Mutations in a nanobody designed against a phage tail terminator protein

The target is a phage tail terminator protein from Lactobacillaceae, possibly a single domain of it: MDFPERLVAEIRKLNLPIKTRIGNVGTDESAGFYPMPGGQVITEFMDGMKEQQLNYEYVIKSKDQDKAGDQLWAVSNFIEELDEIPSLDGSYDFEEITITSKPAQSQADEQGFFYWVVDFSAQIITYKKK

The starting nanobody, numbered sequentially like the target: EVQLLESGGGEVQPGGSLRLSCAASGFLVRISLMSWYRQAPGKQREWVSVIGIRGNTHYAESVKGRFTISRDNAKNTLYLQMSSLRAEDTAVYYCAKLDVSGEELDTYWGQGTLVTVKP

Modelled complex:
Amino acid sequence: MDFPERLVAEIRKLNLPIKTRIGNVGTDESAGFYPMPGGQVITEFMDGMKEQQLNYEYVIKSKDQDKAGDQLWAVSNFIEELDEIPSLDGSYDFEEITITSKPAQSQADEQGFFYWVVDFSAQIITYKKK
Amino acid sequence: EVQLLESGGGEVQPGGSLRLSCAASGFLVRISLMSWYRQAPGKQREWVSVIGIRGNTHYAESVKGRFTISRDNAKNTLYLQMSSLRAEDTAVYYCAKLDVSGEELDTYWGQGTLVTVKP
């Protein structure tokens, strides 16, 4: 199921200062998103088609608060407004993204990095044999 | 080495309260994705709650309003405050560190602590 790869491709079209990856942030300035627990199957049909909710967190690690904040809000506004994120292999159909925890900043770590975070949920339909 | 040691489990009457603790070592709780799971006898392990790196919290619907996840970053300890306990809350409760591995979460588990709510 290629939804994360399609989503990161959409985000990267924004050409933001910190390149977005699938996965956690690294040891230096970085940005990414990764799954969160608590996803649900909303509806399951007898043919194995499922409407489901997948939970994600998008994180920016940076010492530059303005850069990180601007990027996080740009990403948040952009993904919330997406109408389409088409699969390349037909494994899912996209319905919507909802912001479930608004952009906010953590305290700095011992090395002076701040972590800017937004939580979101993707509602998609998946098919059993992909 | 990642280590997670749960404590605070025990027997309690319906409507009672318990606080579970998870002492962590080998990593910093304050910059980690931390979670509680539980496993009732004969059932699959199920997610209960998660706390993110900025203190953002989420709960399973079955425990929302009754359980509170928190952490003490100075003690490197995760907590689960449980109140209004019911018989269906009887389970072994596991502390978990969730590591992102591409599109998946890899989980480091504690040994668990048993919570029994008497009928």
């Amino acid at each position: 199921m290629d939804f994360p790869e399609r989503l990161v491709a959409e985000i990267r079209k924004l050409n933001l200062p910190i390149k977005t990856r699938i996965g956690n942030v690294g040891t230096d300035e970085s940005a990414g998103f990764y799954p969160m627990p608590g996803g649900q199957v909303i509806t399951e049909f007898m043919d194995g088609m499922k409407e489901q909710q997948l939970n994600y967190e998008y994180v920016i690690k940076s010492k530059d608060q303005d850069k990180a904040g601007d990027q996080l809000w740009a990403v948040s506004n952009f993904i919330e407004e997406l109408d389409e994120i088409p699969s390349l292999d037909g494994s899912y159909d996209f319905e919507e993204i909802t912001i479930t925890s608004k952009p906010a900043q953590s305290q700095a770590d011992e090395q002076g990095f701040f972590y800017w975070v937004v939580d979101f949920s993707a509602q998609i339909i998946t098919y059993k044999k992909k | 080495e990642v280590q997670l040691l749960e404590s605070g489990g025990g027997e309690v009457q319906p409507g009672g309260s318990l606080r579970l603790s998870c002492a962590a070592s080998g990593f910093l709780v304050r910059i980690s994705l931390m979670s509680w799971y539980r496993q009732a006898p004969g059932k699959q392990r199920e997610w209960v709650s998660v706390i993110g790196i900025r203190g953002n919290t989420h709960y399973a619907e079955s425990v929302k309003g009754r359980f509170t996840i928190s952490r003490d970053n100075a003690k490197n300890t995760l907590y689960l405050q449980m109140s209004s306990l019911r018989a269906e809350d009887t389970a072994v409760y596991y502390c978990a560190k969730l590591d992102v591995s591409g599109e998946e979460l890899d989980t480091y588990w504690g040994q668990g602590t048993l919570v029994t709510v008497k009928p």

All structures and binding effects described here are computed estimates, and none has been tested by experiment.

1. Gly52Ala, in the binder's CDR2, is predicted to be highly beneficial to binding compared with the starting design, our first reference. Glycine makes no steady contact with the target, whereas alanine's methyl group rests against target Met36. Nearby, binder Asn56 gains a hydrogen bond to target Ser101 and packing against Asp119, while binder Arg54 loses its hydrogen bonds to target Ser101 and Lys102, and binder Ile53 leaves target Tyr115. The methyl probably fills a small nonpolar gap, though these rearrangements may also contribute. This variant becomes the reference.

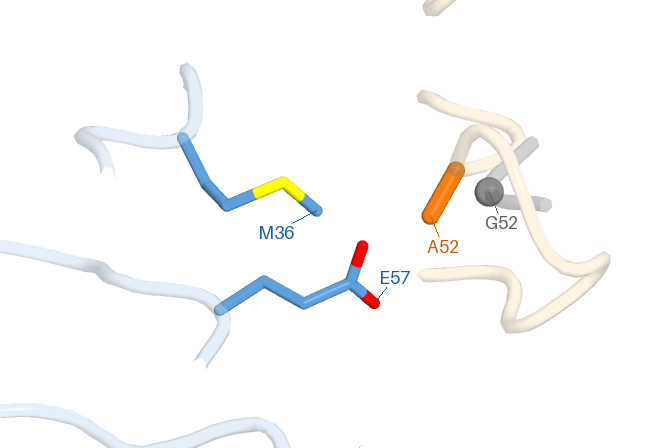
Gly52Ala beside target Met36 and Glu57, with the old side chain gray, the new one orange and target residues blue, as in all close-ups. Each close-up shows one of several predicted models, with close polar atoms joined by dashes; the discussion ignores those that don't recur across predictions.

2. The Leu98Val variant's affinity is estimated to be far lower than that of the reference. Both side chains reach from CDR3 to target Pro37, and binder Leu33 even gains a contact with that proline, so the contacts alone do not explain the loss. Valine is shorter and branches nearer the backbone, and may cover the ring less well. Leucine stays.

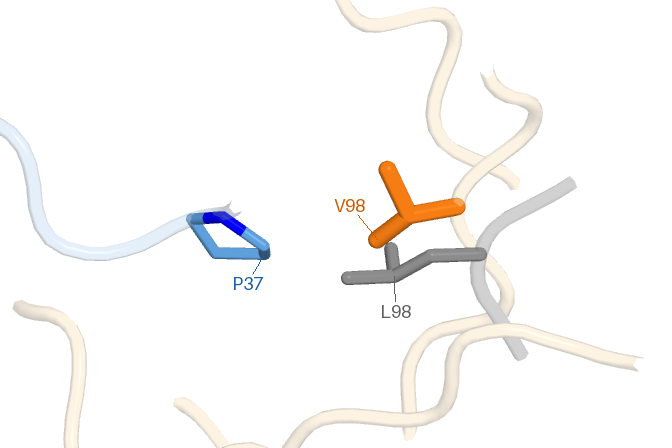
Leu98Val beside target Pro37.

3. For Val50Ile, in CDR2, the computed result is much weaker binding. Valine lies against target Pro37, but with isoleucine the complex cannot be modeled with confidence, leaving no new contacts to interpret. Isoleucine is just one carbon larger, which suggests there is little spare room here. Valine is kept.

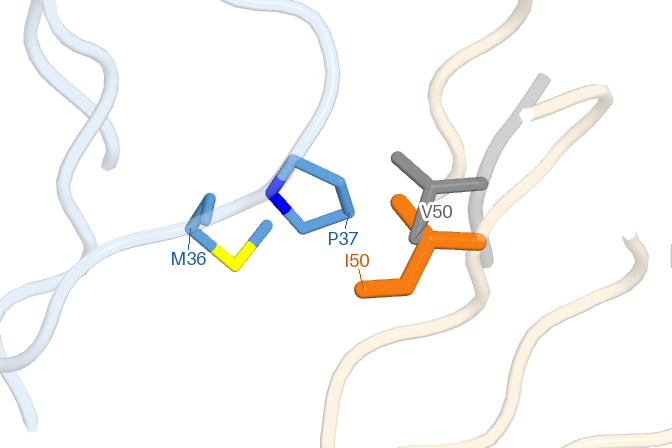
Val50Ile with target Met36 and Pro37.

4. Together, His58Tyr, Leu98Phe and Val100Leu have a strongly detrimental predicted effect on affinity. In the reference, binder His58 touches target Thr100 and hydrogen-bonds to Asp119, binder Leu98 meets target Pro37, and binder Val100 sits against target Gly23, Asn24 and Tyr34. The variant has no reliable binding arrangement. All three side chains grow, so crowding is plausible, but this variant cannot tell us which is responsible. None is carried forward.

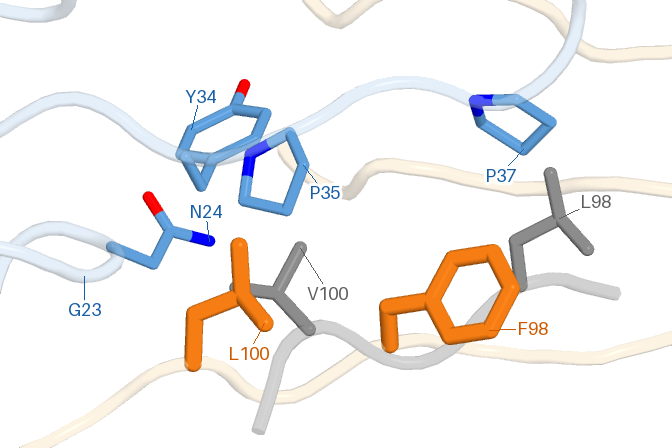
Val100Leu and Leu98Phe with target Gly23, Asn24, Tyr34, Pro35 and Pro37.

5. The Val50Tyr variant may well bind far less tightly than the reference, according to the prediction. Valine's contact with target Pro37 gives way to an uncertain placement of the nanobody. A bulky aromatic ring would be hard to fit where isoleucine already fares badly, so both results point to a size limit. Valine again stays.

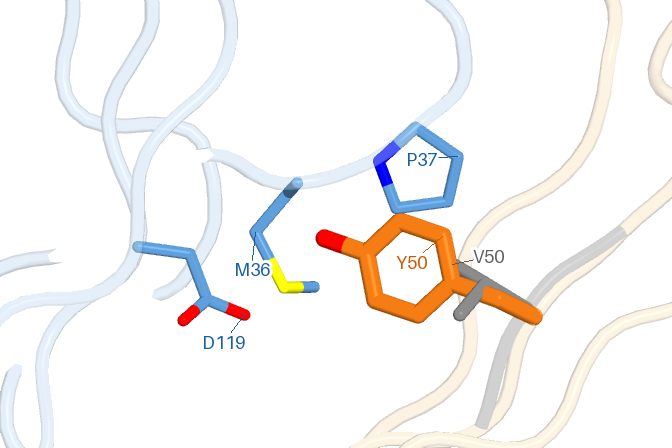
Val50Tyr, laid onto the reference's pose, with target Met36, Pro37 and Asp119.

6. Leu105Ile, in CDR3, appears highly detrimental to modeled binding and is set aside. Leucine lies along target Pro35 and Met36, while the isoleucine variant gives no dependable complex. These side chains have the same size and similar hydrophobicity, so shape is the likely issue: branching next to the backbone changes how a side chain can pack.

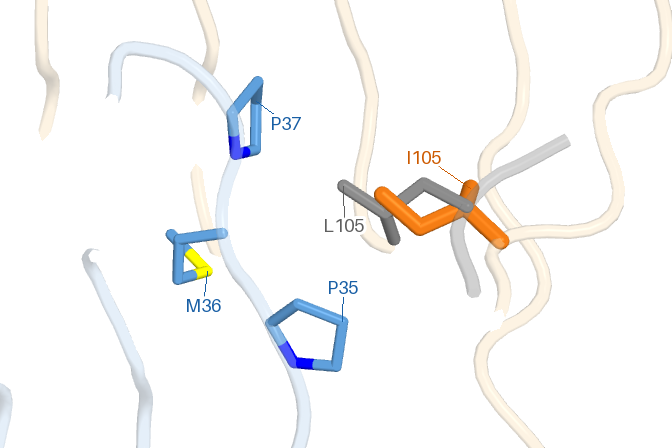
Leu105Ile with target Pro35, Met36 and Pro37.

7. The estimated affinity of the Ser35Ile variant falls far below that of the reference. This CDR1 serine only grazes target Pro37, and with isoleucine the binding mode becomes unclear. A larger, nonpolar side chain might crowd the proline or disturb the nanobody's own packing. Serine stays, a reminder that a faint contact need not mean free space.

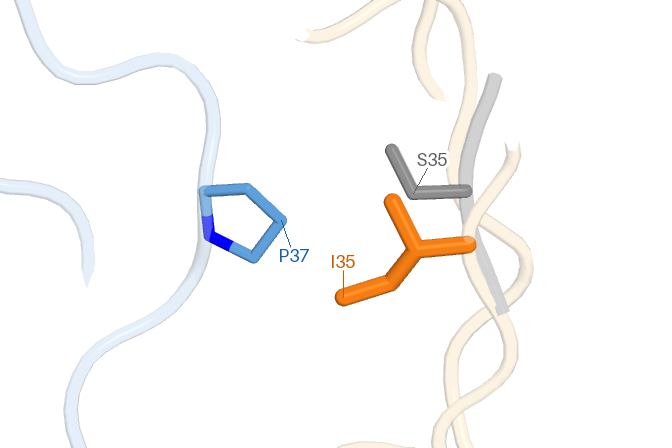
Ser35Ile near target Pro37.

8. For Arg54Lys, Asn56His and Glu104Arg together, much weaker binding is computed. In the reference, binder Arg54 lies against target Ser106, Tyr115 and Val117, binder Asn56 hydrogen-bonds to target Ser101 and Asp119, and binder Glu104 only brushes target Pro35. The variant cannot be placed reliably. Disrupting the asparagine's hydrogen bonds is one possible cause, but it cannot be separated from the shorter lysine or the charge reversal. All three mutations are dropped.

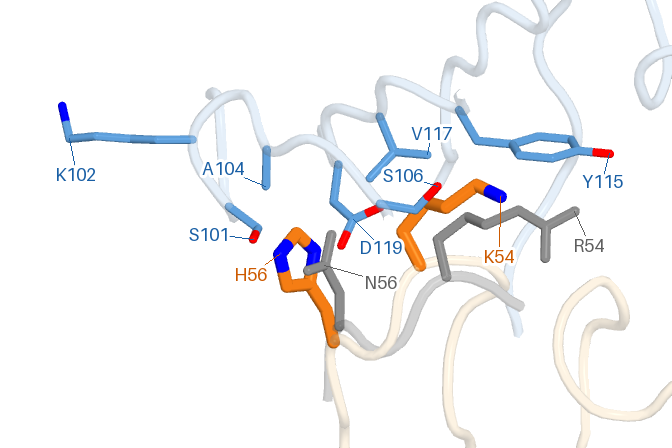
Asn56His and Arg54Lys with target residues including Ser101, Ser106, Tyr115, Val117 and Asp119.

9. The expected effect of Leu98Arg on affinity is severely detrimental. Leucine offers target Pro37 a nonpolar surface, whereas arginine yields no trustworthy model of the complex. Its long side chain carries a charge that is costly to bury, and a proline ring offers nothing to compensate. Either length or charge could be at fault, and the reference stands.

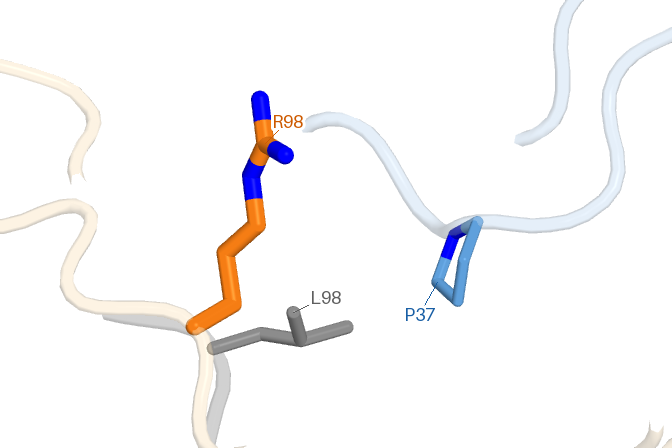
Leu98Arg, laid onto the reference's pose, beside target Pro37.

10. Taken alone, Leu105Trp is predicted to make the nanobody bind far less tightly than the reference. Leucine fits against target Pro35 and Met36, but with the large indole ring no convincing arrangement emerges. Together with the isoleucine result, this suggests that hydrophobicity is insufficient here without a suitable shape. Leucine is retained.

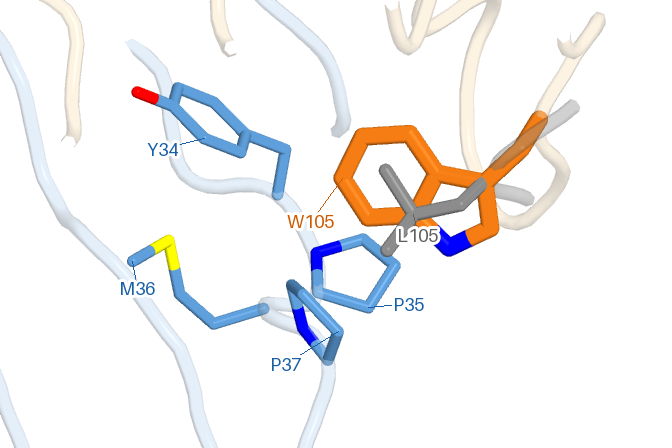
Leu105Trp with target Tyr34, Pro35, Met36 and Pro37.

11. Val100Phe, in CDR3, appears beneficial to predicted binding. Valine touches target Gly23, Asn24 and Tyr34. Phenylalanine keeps the Tyr34 contact, reaches target Pro35 and forms a backbone-to-backbone hydrogen bond with Asn24. The nanobody also shifts: its Leu28 meets target Asp109, its Arg30 hydrogen-bonds to the backbone of target Ala108, and its Ile31 meets target Tyr115. In exchange, binder Arg54 leaves target Ser106, and binder His58 leaves target Thr100 and Asp119. Aromatic rings generally pack well against tyrosine and proline, so the gain may reflect both local fit and the new orientation. This variant becomes the reference.

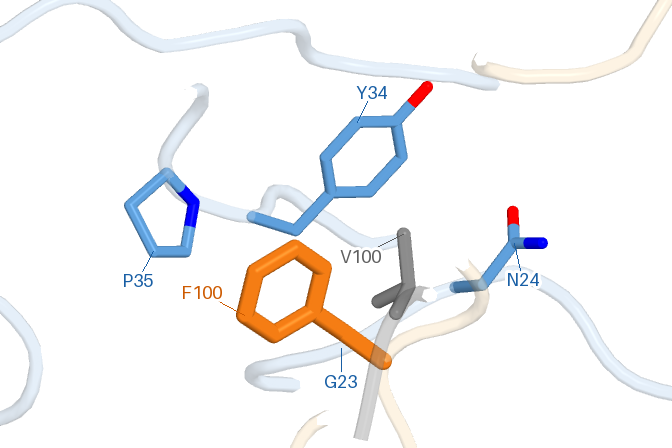
Val100Phe with target Gly23, Asn24, Tyr34 and Pro35.

12. The Leu98Phe variant's affinity is estimated to be far lower than that of the new reference. Where leucine rests on target Pro37, phenylalanine leaves the complex poorly defined. This mutation could therefore account for variant 4, although the background differs. Smaller, charged and aromatic replacements have all fared badly, implying a close fit for leucine, which stays.

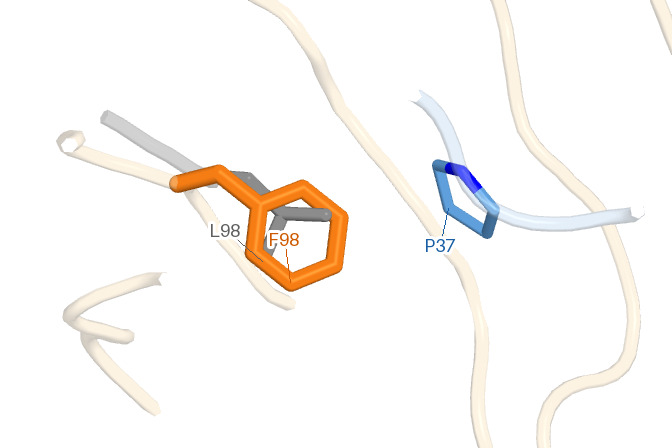
Leu98Phe beside target Pro37.

13. For Glu103Leu, in CDR3, the computed result is tighter binding. Glutamate holds a negative charge close to target Glu5, which is also negative. Leucine instead nestles against target Pro4, Ile22 and Pro35. Elsewhere, binder Phe100 gains a further backbone hydrogen bond to target Asn24, while binder Asn56 loses a hydrogen bond to target Thr100. The mutation probably helps both by removing repulsion and by covering a nonpolar patch. It joins the reference.

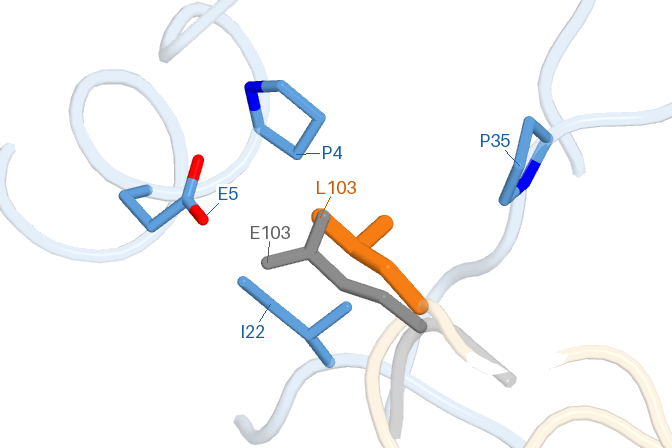
Glu103Leu with target Pro4, Glu5, Ile22 and Pro35.

14. Phe100Tyr is expected to have essentially no effect on affinity. Tyrosine preserves the packing against target Tyr34 and Pro35 and the backbone-to-backbone bond with Asn24, though the additional bond to Asn24 is absent. The shared ring seems to be what matters, with no evident benefit from the hydroxyl. The reference keeps phenylalanine.

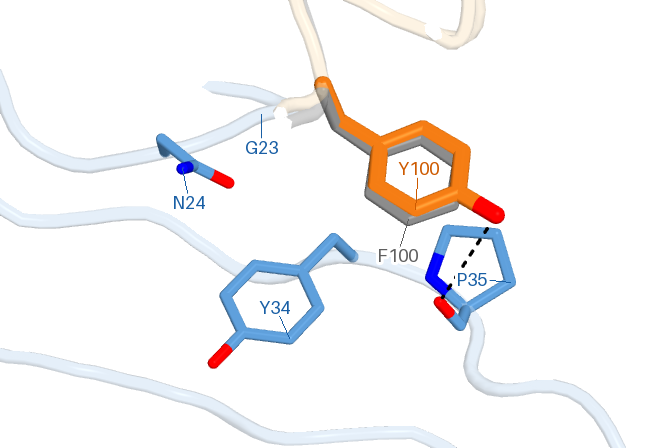
Phe100Tyr with target Gly23, Asn24, Tyr34 and Pro35.

15. As modeled, the Leu103Phe variant may well bind far less tightly than the reference. Phenylalanine still touches target Ile22, but loses Pro4 and Pro35 and lies against Glu5. Binder Phe100 also loses its additional hydrogen bond to target Asn24. The flat, rigid ring apparently cannot settle between the prolines as leucine does, and leucine is kept.

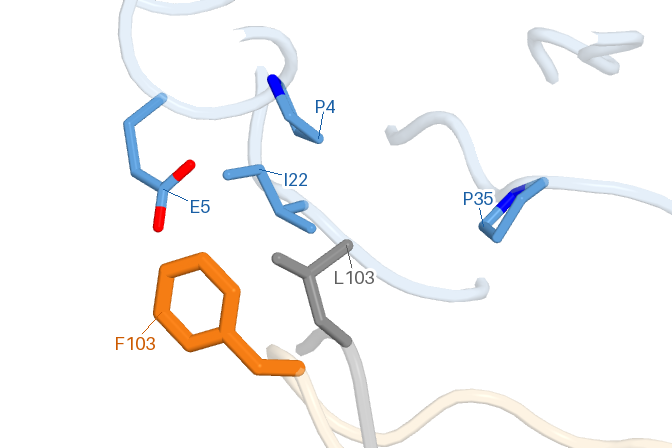
Leu103Phe with target Pro4, Glu5, Ile22 and Pro35.

16. Arg30Gly, Arg54Ser and His58Asn together appear beneficial to computed binding. In CDR1, Arg30 hydrogen-bonds to the backbone of target Gln107 and Ala108, whereas glycine bonds through its own backbone to target Ser106. In CDR2, Arg54 stretches across target Ser101, Lys102, Ala104, Val117 and Asp119. Serine gives up that reach, keeps a backbone bond to target Glu57, and adds side-chain hydrogen bonds to Glu57 and Asp119. Binder His58 now only skims the target, while asparagine bonds to the backbone of target Gly38. In addition, binder Ile31 and Asn73 gain contacts with target Gln107, and binder Ile53 with target Val59, although binder Asn56 loses its bond to target Ser101. Smaller residues may let the surfaces approach more closely, but no single mutation can be credited. All three enter the reference.

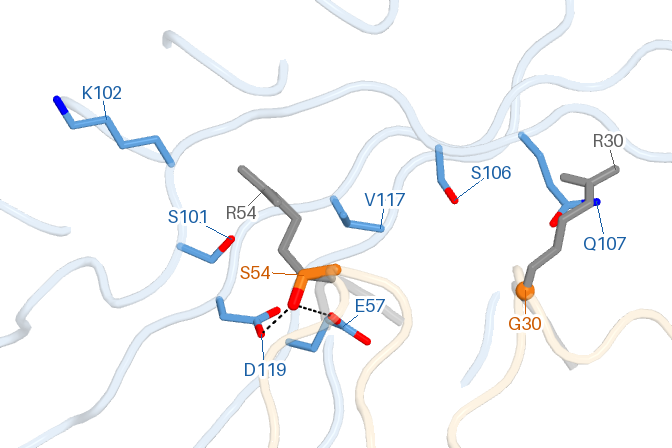
Arg54Ser and Arg30Gly with target residues including Glu57, Ser101, Ser106, Gln107 and Asp119.

17. The Ser32Asn variant's estimated affinity is close to that of the reference. Neither side chain at this CDR1 position makes a lasting contact with the target, which probably explains why exchanging one small polar residue for another matters so little. Serine stays.

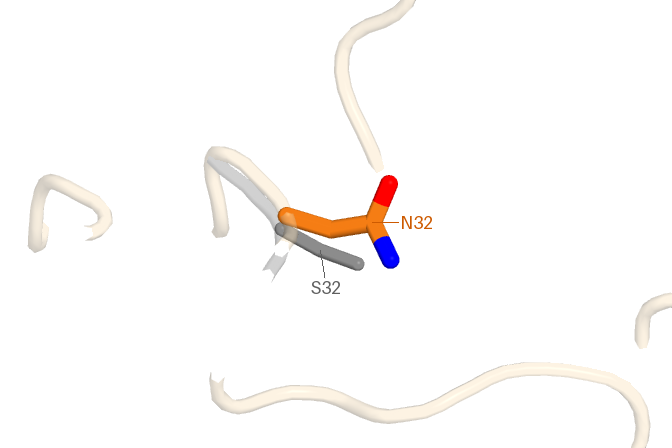
Ser32Asn, with no target residue close enough to be drawn.

The best design overall is variant 16, which carries Arg30Gly, Gly52Ala, Arg54Ser, His58Asn, Val100Phe and Glu103Leu. Its interface is modeled with confidence, and it is predicted to bind far better than the starting nanobody.

Its sequence: EVQLLESGGGEVQPGGSLRLSCAASGFLVGISLMSWYRQAPGKQREWVSVIAISGNTNYAESVKGRFTISRDNAKNTLYLQMSSLRAEDTAVYYCAKLDFSGLELDTYWGQGTLVTVKP

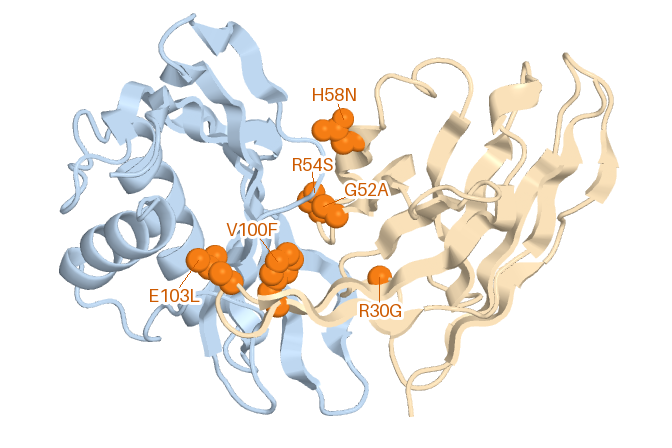
The whole final complex, with the target pale blue, the binder pale orange and side chains that differ from the start as orange spheres.

Around target Met36 and Pro37, the predictions favor closely fitted nonpolar side chains. Binder Leu33 and Ala52 meet the methionine, while binder Trp47, Val50 and Leu98 surround the proline. In CDR3, they favor an aromatic ring at position 100, either phenylalanine or tyrosine, against target Tyr34 and Pro35, and leucine at 103 against target Pro4, Ile22 and Pro35.

Toward the target's acidic Glu57 and Asp119, the favored design presents short hydrogen-bonding side chains, Ser54 and Asn56, while its Ile53 covers target Val59 and Val117. Binder Gly30 and Asn58 add hydrogen bonds to target Ser106 and Gly38, respectively, though Gly30, Ser54 and Asn58 are supported only as a set.

The predictions argue against enlarging binder Ser35 or Val50, replacing Leu98 or Leu105, and placing a negative charge or a bulky ring at position 103. Near the target's Pro35 to Pro37 stretch, even conservative substitutions can carry a large predicted cost, so a side chain's shape deserves as much attention as its hydrophobicity.